Mutations of a minibinder against precorrin-6A reductase

The starting design is a 65-residue minibinder that rests its strands, an acidic loop and its first helix against loops of precorrin-6A reductase from Marinilabiliales. All structures and effects described here are computed predictions, plausible but unverified by measurement.

Target sequence: MIWIIGGTSDANKIADLLLNKGHQLLLSTTTSYGTHLAQKENIHIIQQQLNCDDMQKLISNYRIKTVIDASHPFAAEVSENAIKASNEEGTLYLRYERAPLKFDHVNYYHTYNEVIQSLKETHGNIMLTIGSKNVPLFNELSQRIVARVLPVIKSIEQCEQAGLKAHQVLAMKGLVNMDTNMALFKEYNIQHLVSKDSGEAGGLKEKVEAAQRLGIQVHLLKRPSVTYPNVFHCYPDILAQI

Starting binder: MTEEELRELLRFLLGFAGDVPDPEILEIEPISDDVKIAIVRVGPDRDLVLFIDDDGEVLDIDFSS

Computed backbone of the complex, before any changes:
Amino acid sequence: MIWIIGGTSDANKIADLLLNKGHQLLLSTTTSYGTHLAQKENIHIIQQQLNCDDMQKLISNYRIKTVIDASHPFAAEVSENAIKASNEEGTLYLRYERAPLKFDHVNYYHTYNEVIQSLKETHGNIMLTIGSKNVPLFNELSQRIVARVLPVIKSIEQCEQAGLKAHQVLAMKGLVNMDTNMALFKEYNIQHLVSKDSGEAGGLKEKVEAAQRLGIQVHLLKRPSVTYPNVFHCYPDILAQI
Amino acid sequence: MTEEELRELLRFLLGFAGDVPDPEILEIEPISDDVKIAIVRVGPDRDLVLFIDDDGEVLDIDFSS
């Protein structure tokens, strides 16, 4: 039996492909997403939050030969627990995720303090597209900042408490196209963009490409990542391991 | 923010400011200390999976083809 850790569209597609090959599946999720697959033969669905002990019992009770972790990268604890449980039970662990976005000529950082220290050595206006929570960390650079935040009263208040003037706060939706990003960067005379590392559909590509077309320096905060033992980025490659 | 505030923000981002004429937010669940997952019905048998930070920003969208 193969256990798929799901909650993603890729998990559902991998499940369909394996069912078409005649495999017996267990699919786990914490939400209702993908539970429609319960109508198919040879698949059992568990909608439950699973800790490491739960995962070890599941591997033993269902005689799991292979774990396919197709959970989203933001569900890091699930993946860490699955790696540990698979290792302790001697079960093959495989990771599927979409290939991360990679950008040439971008500065990558692990912490906001690293970003701040780097920016101190530079000139020009800085657009922060990091939400409102961490804007106060940039207080030393406040004279150079335009903070782009969601149109939520609490977010605007946090920018004010960080010492930003009203003209330094841009309250708007976060997902905008390249032309809109370029227009905003031009309007505010931006020389530096600070952003979080997000998924492809999180608007990161549109921001980075717009900034680079205008000669704007890009500073990306990496999220902490799990060290995965066996990572695959396309369905044929992970299915070849089965 | 409260769950009701987050639901209202998501309806705005997807509906009023987006391309989904009548989004139905089916559930919102935490997946880590600082990220939530939202399941949104966008049509017959079509759901979006959204990953949302503490500020309500959409970090990623996962959709069925």

Binder E27, E29, I37 and I39 gather around target T31, while binder I31, V35, F51 and L59 meet target F74. The binder's acidic loop, D53 to D55, faces target K133 and K196, and its fourth strand hydrogen-bonds to target G199, H72 and S9. Each trial mutates the parent sequence, meaning the best binder so far, and is compared with it.

Trial 1 changes I to Y at position 39 and D to E at position 62. Binder I39 touches target T31, and binder D62 hydrogen-bonds to target S9 and pairs with target R98. Within the binder, these changes decrease predicted affinity for the target. The tyrosine adds a hydrogen bond to the backbone of target Y33, while the glutamate bonds to target S9 and Y33 but leaves R98. The longer acid may fit poorly, although either mutation could be responsible.

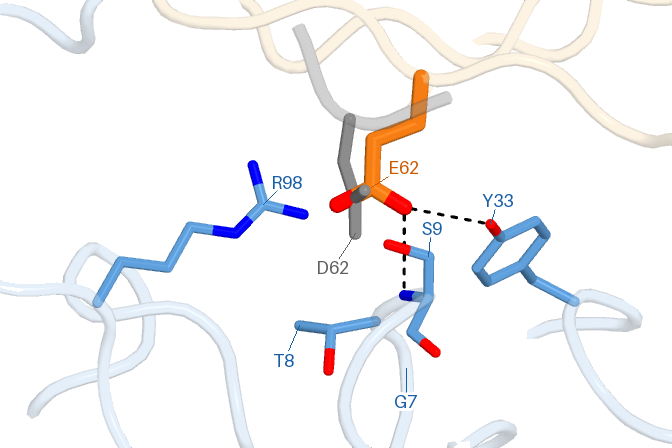
D to E at position 62, with the old side chain in gray, the new one in orange, and target residues including S9, Y33 and R98 in blue. Throughout, dashed lines are the polar contacts of just the one model drawn; some don't hold up in repeat predictions, and the text doesn't count them.

Trial 2 changes E to V at position 29 and I to V at position 37, neighboring strand sites that both touch target T31. In this model, the pair appears to leave the binder better at binding the target, and it joins the parent sequence. Binder V29 keeps the contact, whereas V37 only grazes it. Valine favors strands and may suit the threonine's methyl group, but no new contact explains the gain.

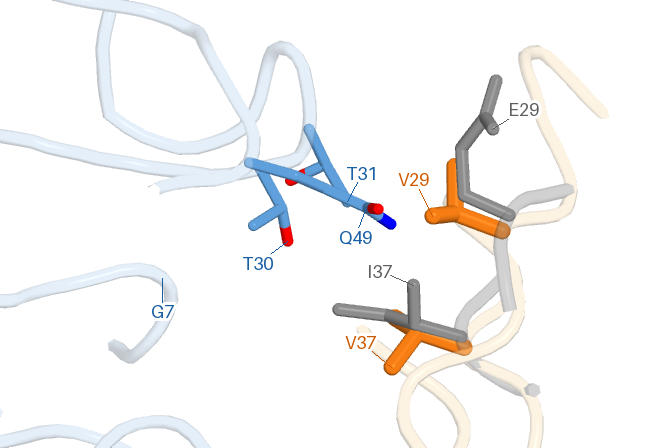
E to V at position 29 and I to V at position 37, with target T30, T31 and Q49.

Trial 3 changes E to R at position 5, a helix site with no steady target contact, and V to G at position 58, a loop site against target L175. Introduced into the binder, these mutations give a predicted affinity that is compromised. Both new residues merely brush the target, and binder M1 and L9 lose target V152. Glycine probably removes useful packing and loosens the loop.

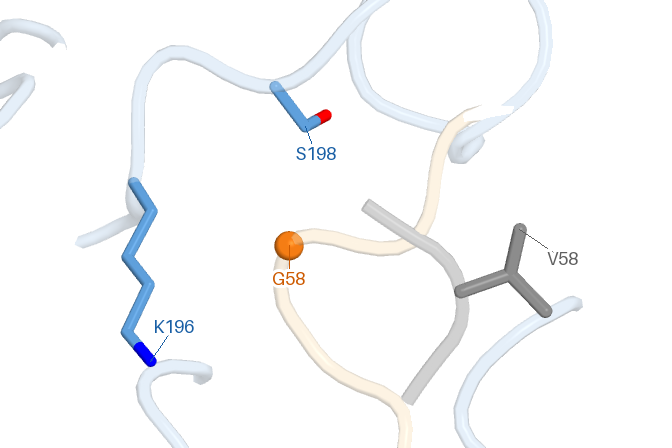
V to G at position 58, with the old binder laid onto the new pose beside target K196 and S198.

Trial 4 changes P to T at position 30, which grazes target Q49, and L to T at position 59, which lies against target F74. The predicted effect on binding is neutral, so the parent sequence stays. Binder T30 remains peripheral, and T59 preserves both the packing and a backbone hydrogen bond to target G199. That bond needs no particular side chain, which may explain the tolerance.

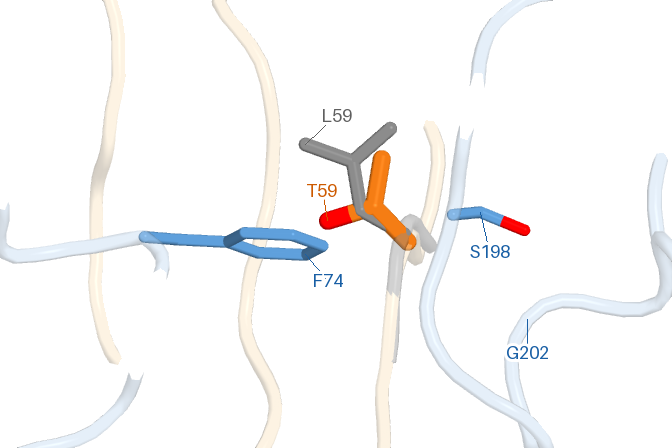
L to T at position 59, with target F74, S198 and G202.

Trial 5 changes I to M at position 39 and V to E at position 58, which contact target T31 and L175, respectively. Our model suggests that this pair hinders recognition of the target. The methionine shifts to target S32 and Y33, the glutamate scarcely reaches target L175, and binder D60 loses its hydrogen bond to target A201. Branched hydrophobic residues may fit one or both sites better.

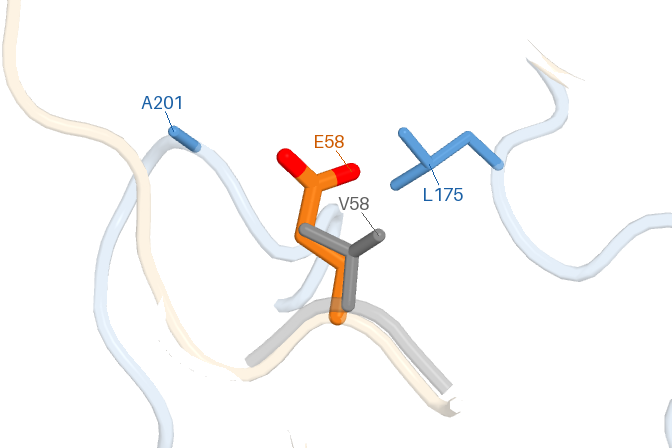
V to E at position 58, with target L175 and A201.

Trial 6 changes D to A at position 53 and D to S at position 60. The first aspartate pairs with target K196, and the second hydrogen-bonds to target H72 and A201. With these mutations, the binder is expected to grip the target about the same, and neither is retained. The serine still bonds to target H72, and binder E57 takes over the salt bridge to target K196, a plausible compensation.

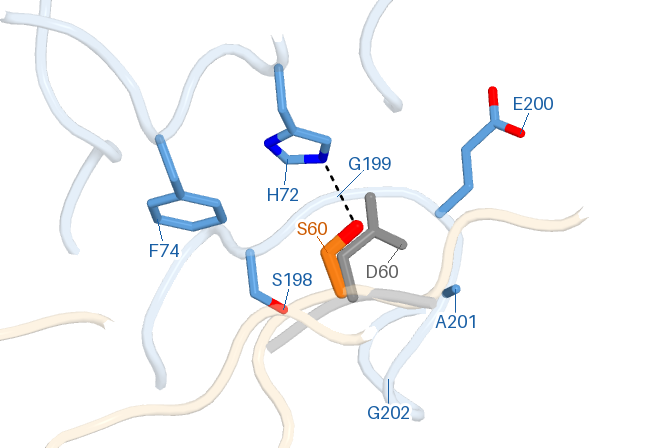
D to S at position 60, with target H72, F74 and A201.

Trial 7 changes D to N at position 47 and F to R at position 51, both in the third strand. Binder D47 touches target Y33, and binder F51 lies against target H72 and F74. The changes decrease the binder's computed affinity. The asparagine makes no steady contact, while the arginine keeps target H72 and bonds to the backbone of target G7 but leaves F74. The new hydrogen bond apparently cannot replace the lost packing against aromatic rings.

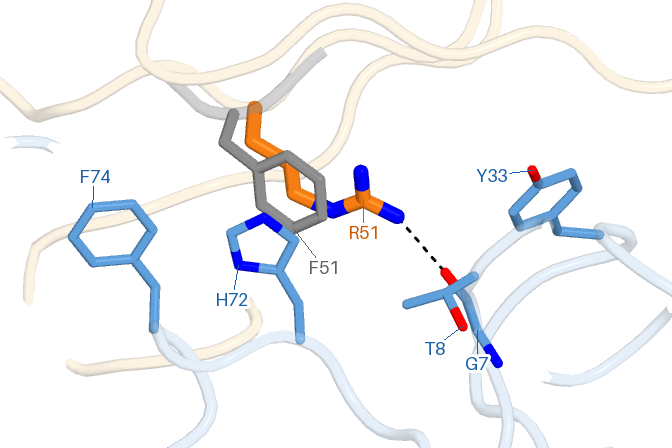
F to R at position 51, with target G7, H72 and F74.

Trial 8 changes S to Q at position 32, which only brushes target F74, and L to M at position 59, which packs against it. In this model, the binder appears better at binding the target, and both mutations are carried forward. The glutamine hydrogen-bonds to the backbone of target F74, A76 and E77, where a loop enters a helix, while the methionine keeps the leucine's contacts. The longer reach of the amide is the likelier cause, although it is not tested alone.

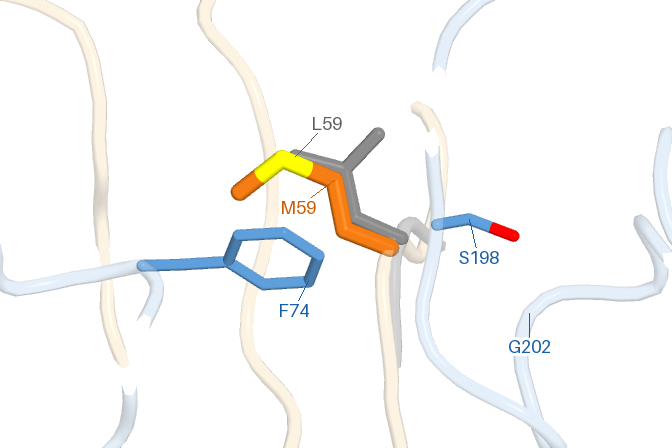
L to M at position 59, with target F74, S198 and G202.

Trial 9 changes L to V at position 9, a helix site now touching target L150, P151 and V152, and D to F at position 53, the partner of target K196. Together they give a predicted affinity that is severely compromised. The valine retains only target L150, the phenylalanine trades the salt bridge for packing against target F74, and binder M59 loses its backbone bond to target G199. Since alanine is tolerated at position 53 in trial 6, added bulk or reduced helix packing seems a better explanation than lost charge.

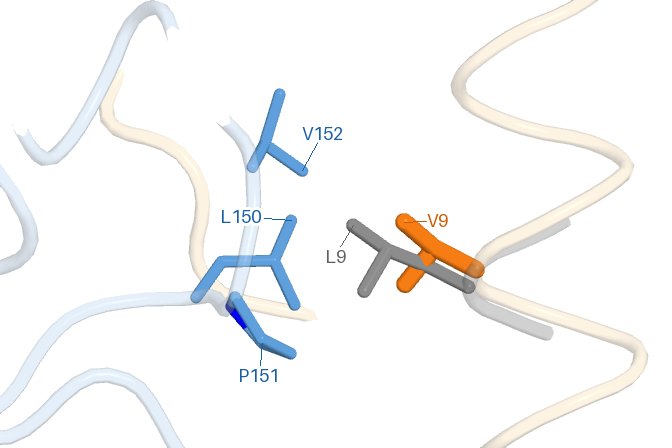
L to V at position 9, with target L150, P151 and V152.

Trial 10 changes E to F at position 27, which hydrogen-bonds to the side chain and backbone of target S32, and D to Q at position 54, which pairs with target K133. The modelled effect on binding is unfavorable. The ring touches target S32 without bonding to it, and the glutamine replaces the salt bridge with a hydrogen bond. Either carboxylate may be worth keeping.

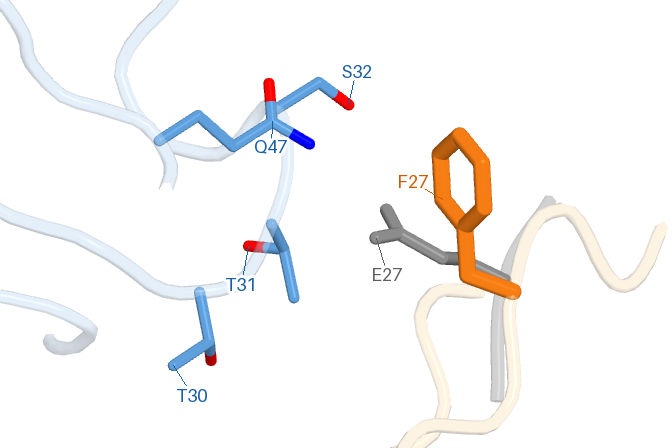
E to F at position 27, with target T31 and S32.

Trial 11 changes E to M at position 27 and D to S at position 53, the acids that engage target S32 and K196. Our model suggests that these mutations hinder recognition of the target. The methionine lies against target T31 and S32 without hydrogen bonds, and the serine has no steady contact. Together with trial 10, this suggests that position 27 needs a good hydrogen-bond acceptor.

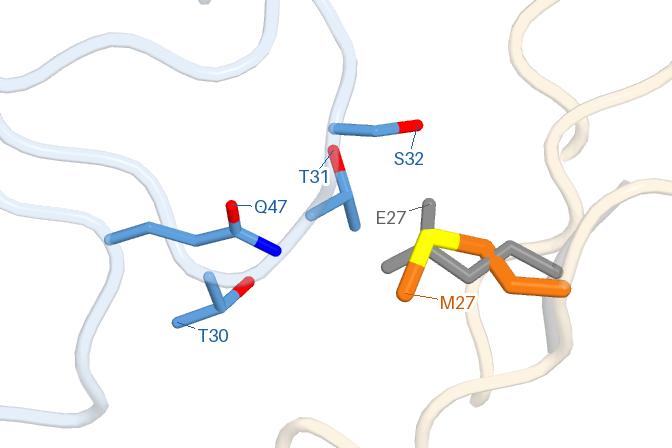
E to M at position 27, with target T31 and S32.

Trial 12 changes F to Y at position 51, against target H72, and D to S at position 62, which engages target T8, S9 and R98. With this pair, the binder is predicted to grip the target worse. The tyrosine touches target H72 and F74, but the serine hardly reaches target S9. The aspartate's lost hydrogen bonds and salt bridge are the more probable cause.

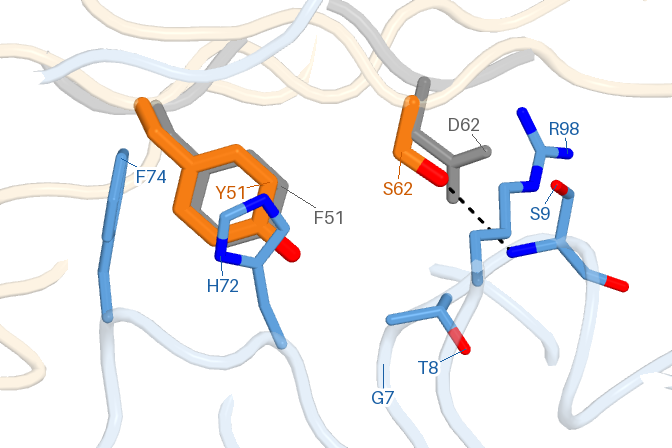
D to S at position 62 and F to Y at position 51, with target S9, H72, F74 and R98.

Trial 13 changes E to Q at position 57, against target L150, and again D to S at position 62, beside target S9 and R98. These changes decrease the binder's predicted affinity. The glutamine preserves its packing, and the serine bonds to the backbone of target S9 but misses its hydroxyl and target R98. The repeated result points toward position 62.

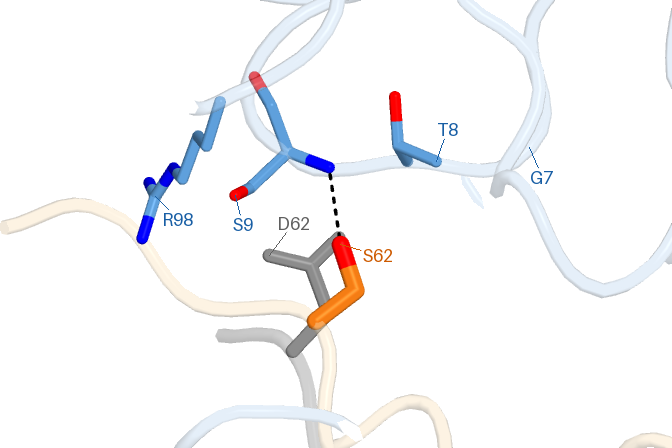
D to S at position 62, with target T8, S9 and R98.

Trial 14 changes V to I at position 35, which now only grazes target F74, and M to H at position 59, which rests on that ring. In this model, the pair appears to leave the binder worse at binding the target. Both new residues pack against target F74, and the histidine also meets target K196. A polar ring may suit this patch poorly, and some packing is lost elsewhere, but the contacts give no clear explanation.

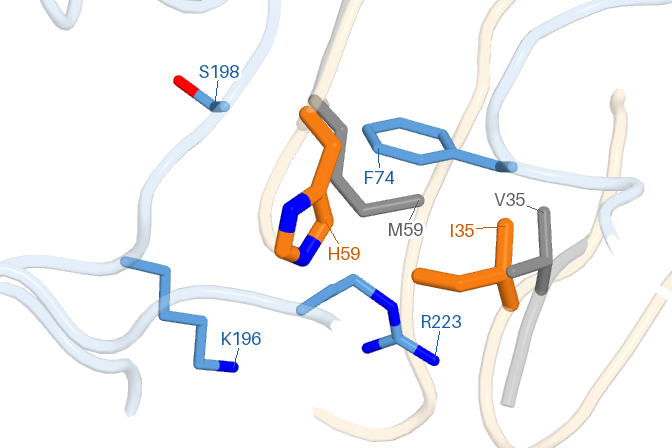
M to H at position 59 and V to I at position 35, with target F74 and K196.

Trial 15 changes F to E at position 51 and E to K at position 57, which touch target H72 and L150, respectively. Introduced into the binder, they give a computed affinity that is greatly compromised. The binder adopts a different pose, with the glutamate paired to target K196 and the lysine making no steady contact. Replacing an interface ring with a charge, and placing a positive charge near target lysines, may both disfavor the original arrangement.

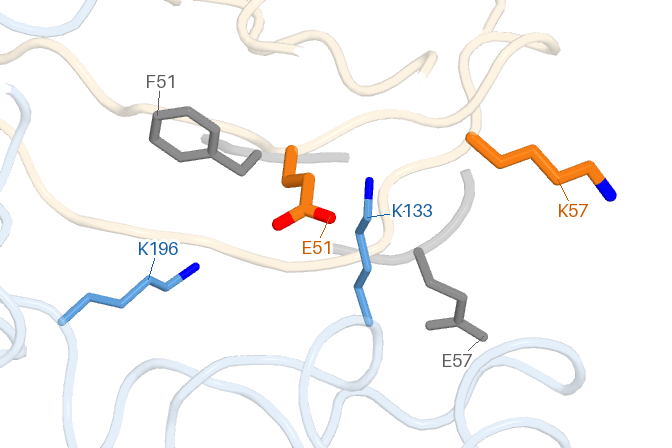
F to E at position 51 and E to K at position 57, with the old binder laid onto the new pose beside target K133 and K196.

Trial 16 changes G to A at position 56, which brushes target L150, and S to G at position 64, which brushes target S9 and Y33. The predicted effect on binding is favorable, and both enter the parent sequence. Both loop residues remain marginal contacts, but binder F63 now meets target A201, and binder A17 regains a backbone hydrogen bond to target K173. The benefit may be indirect, through backbone shape, since the local contacts do not explain it.

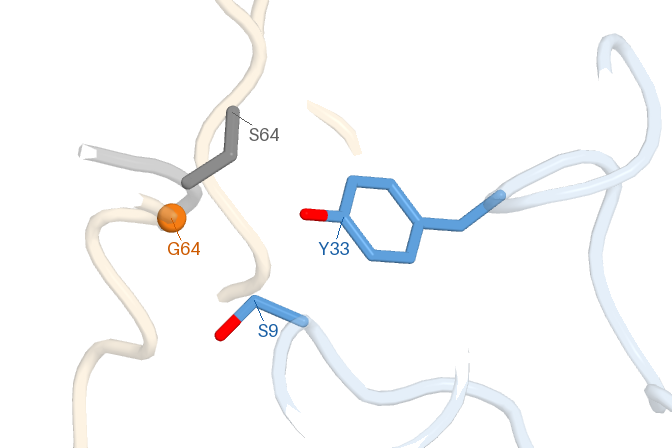
S to G at position 64, with target S9 and Y33.

Trial 17 changes D to E at position 62, which hydrogen-bonds to target S9, and G to S at position 64, restoring serine near target Y33. Our model suggests that this pair strongly hinders recognition of the target. The serine packs against target Y33, and the glutamate keeps the bonds and gains a salt bridge to target R98. However, it also approaches target D10, and binder F63 loses target A201. Charge repulsion or crowding may outweigh the added contacts.

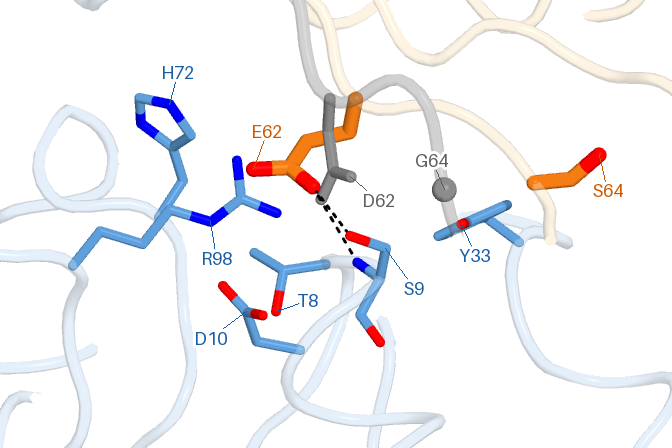
D to E at position 62 and G to S at position 64, with target S9, D10, Y33 and R98.

Trial 18 changes A to G at position 56, restoring glycine near target L150, and D to E at position 62, the partner of target S9. With these mutations, the binder is predicted to grip the target far worse. The glutamate makes the same contacts as in trial 17, again close to target D10. Both trials also undo part of trial 16, but together with trial 1 they suggest that glutamate is too long here.

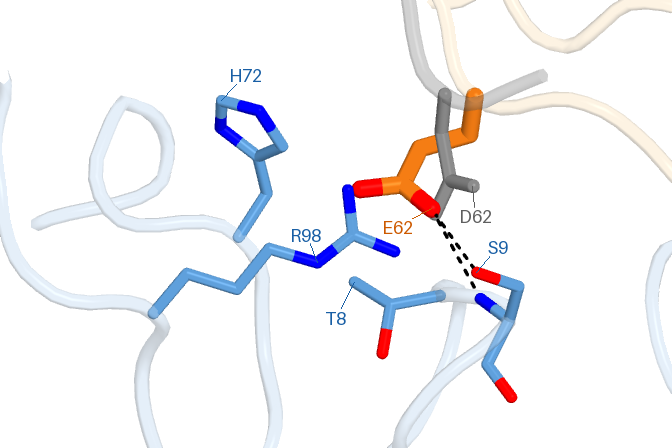
D to E at position 62, with target T8, S9, H72 and R98.

The best design is that of trial 16, which is predicted to bind far better than the start and has a confidently modelled interface. It carries V29 and V37 from trial 2, Q32 and M59 from trial 8, and A56 and G64 from trial 16.

Final binder: MTEEELRELLRFLLGFAGDVPDPEILEIVPIQDDVKVAIVRVGPDRDLVLFIDDDAEVMDIDFGS

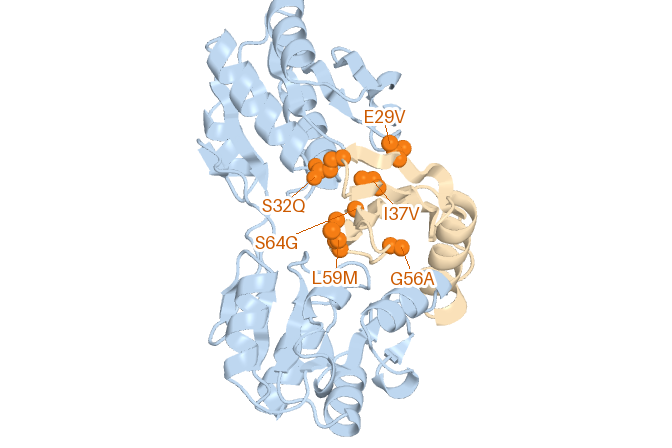
The final complex, with the target in pale blue, the binder in pale orange, and side chains that differ from the start as orange spheres.

The predictions favor a binder that meets this target's loops with polar side chains of well-matched length, although paired mutations make each assignment an inference. They favor aspartate at position 62 for target S9, glutamate at 27 for target S32, and glutamine at 32 for the backbone of target A76 and E77. An acidic binder loop at positions 53 to 57 suits target K133 and K196, and position 60 can meet target H72 with aspartate or serine.

For packing, the predictions favor valines at binder positions 29 and 37 and isoleucine at 39 around target T31, phenylalanine at 51 against target H72, valine at 58 against target L175, and methionine at 59 against target F74, with its backbone bonded to target G199. Binder L9, A56 and G64 are preferred at the margins. The substitutions to avoid, on these predictions, are glutamate or serine at 62, hydrophobic residues at 27, charge at 51, bulk at 53, lysine at 57, and glycine or glutamate at 58.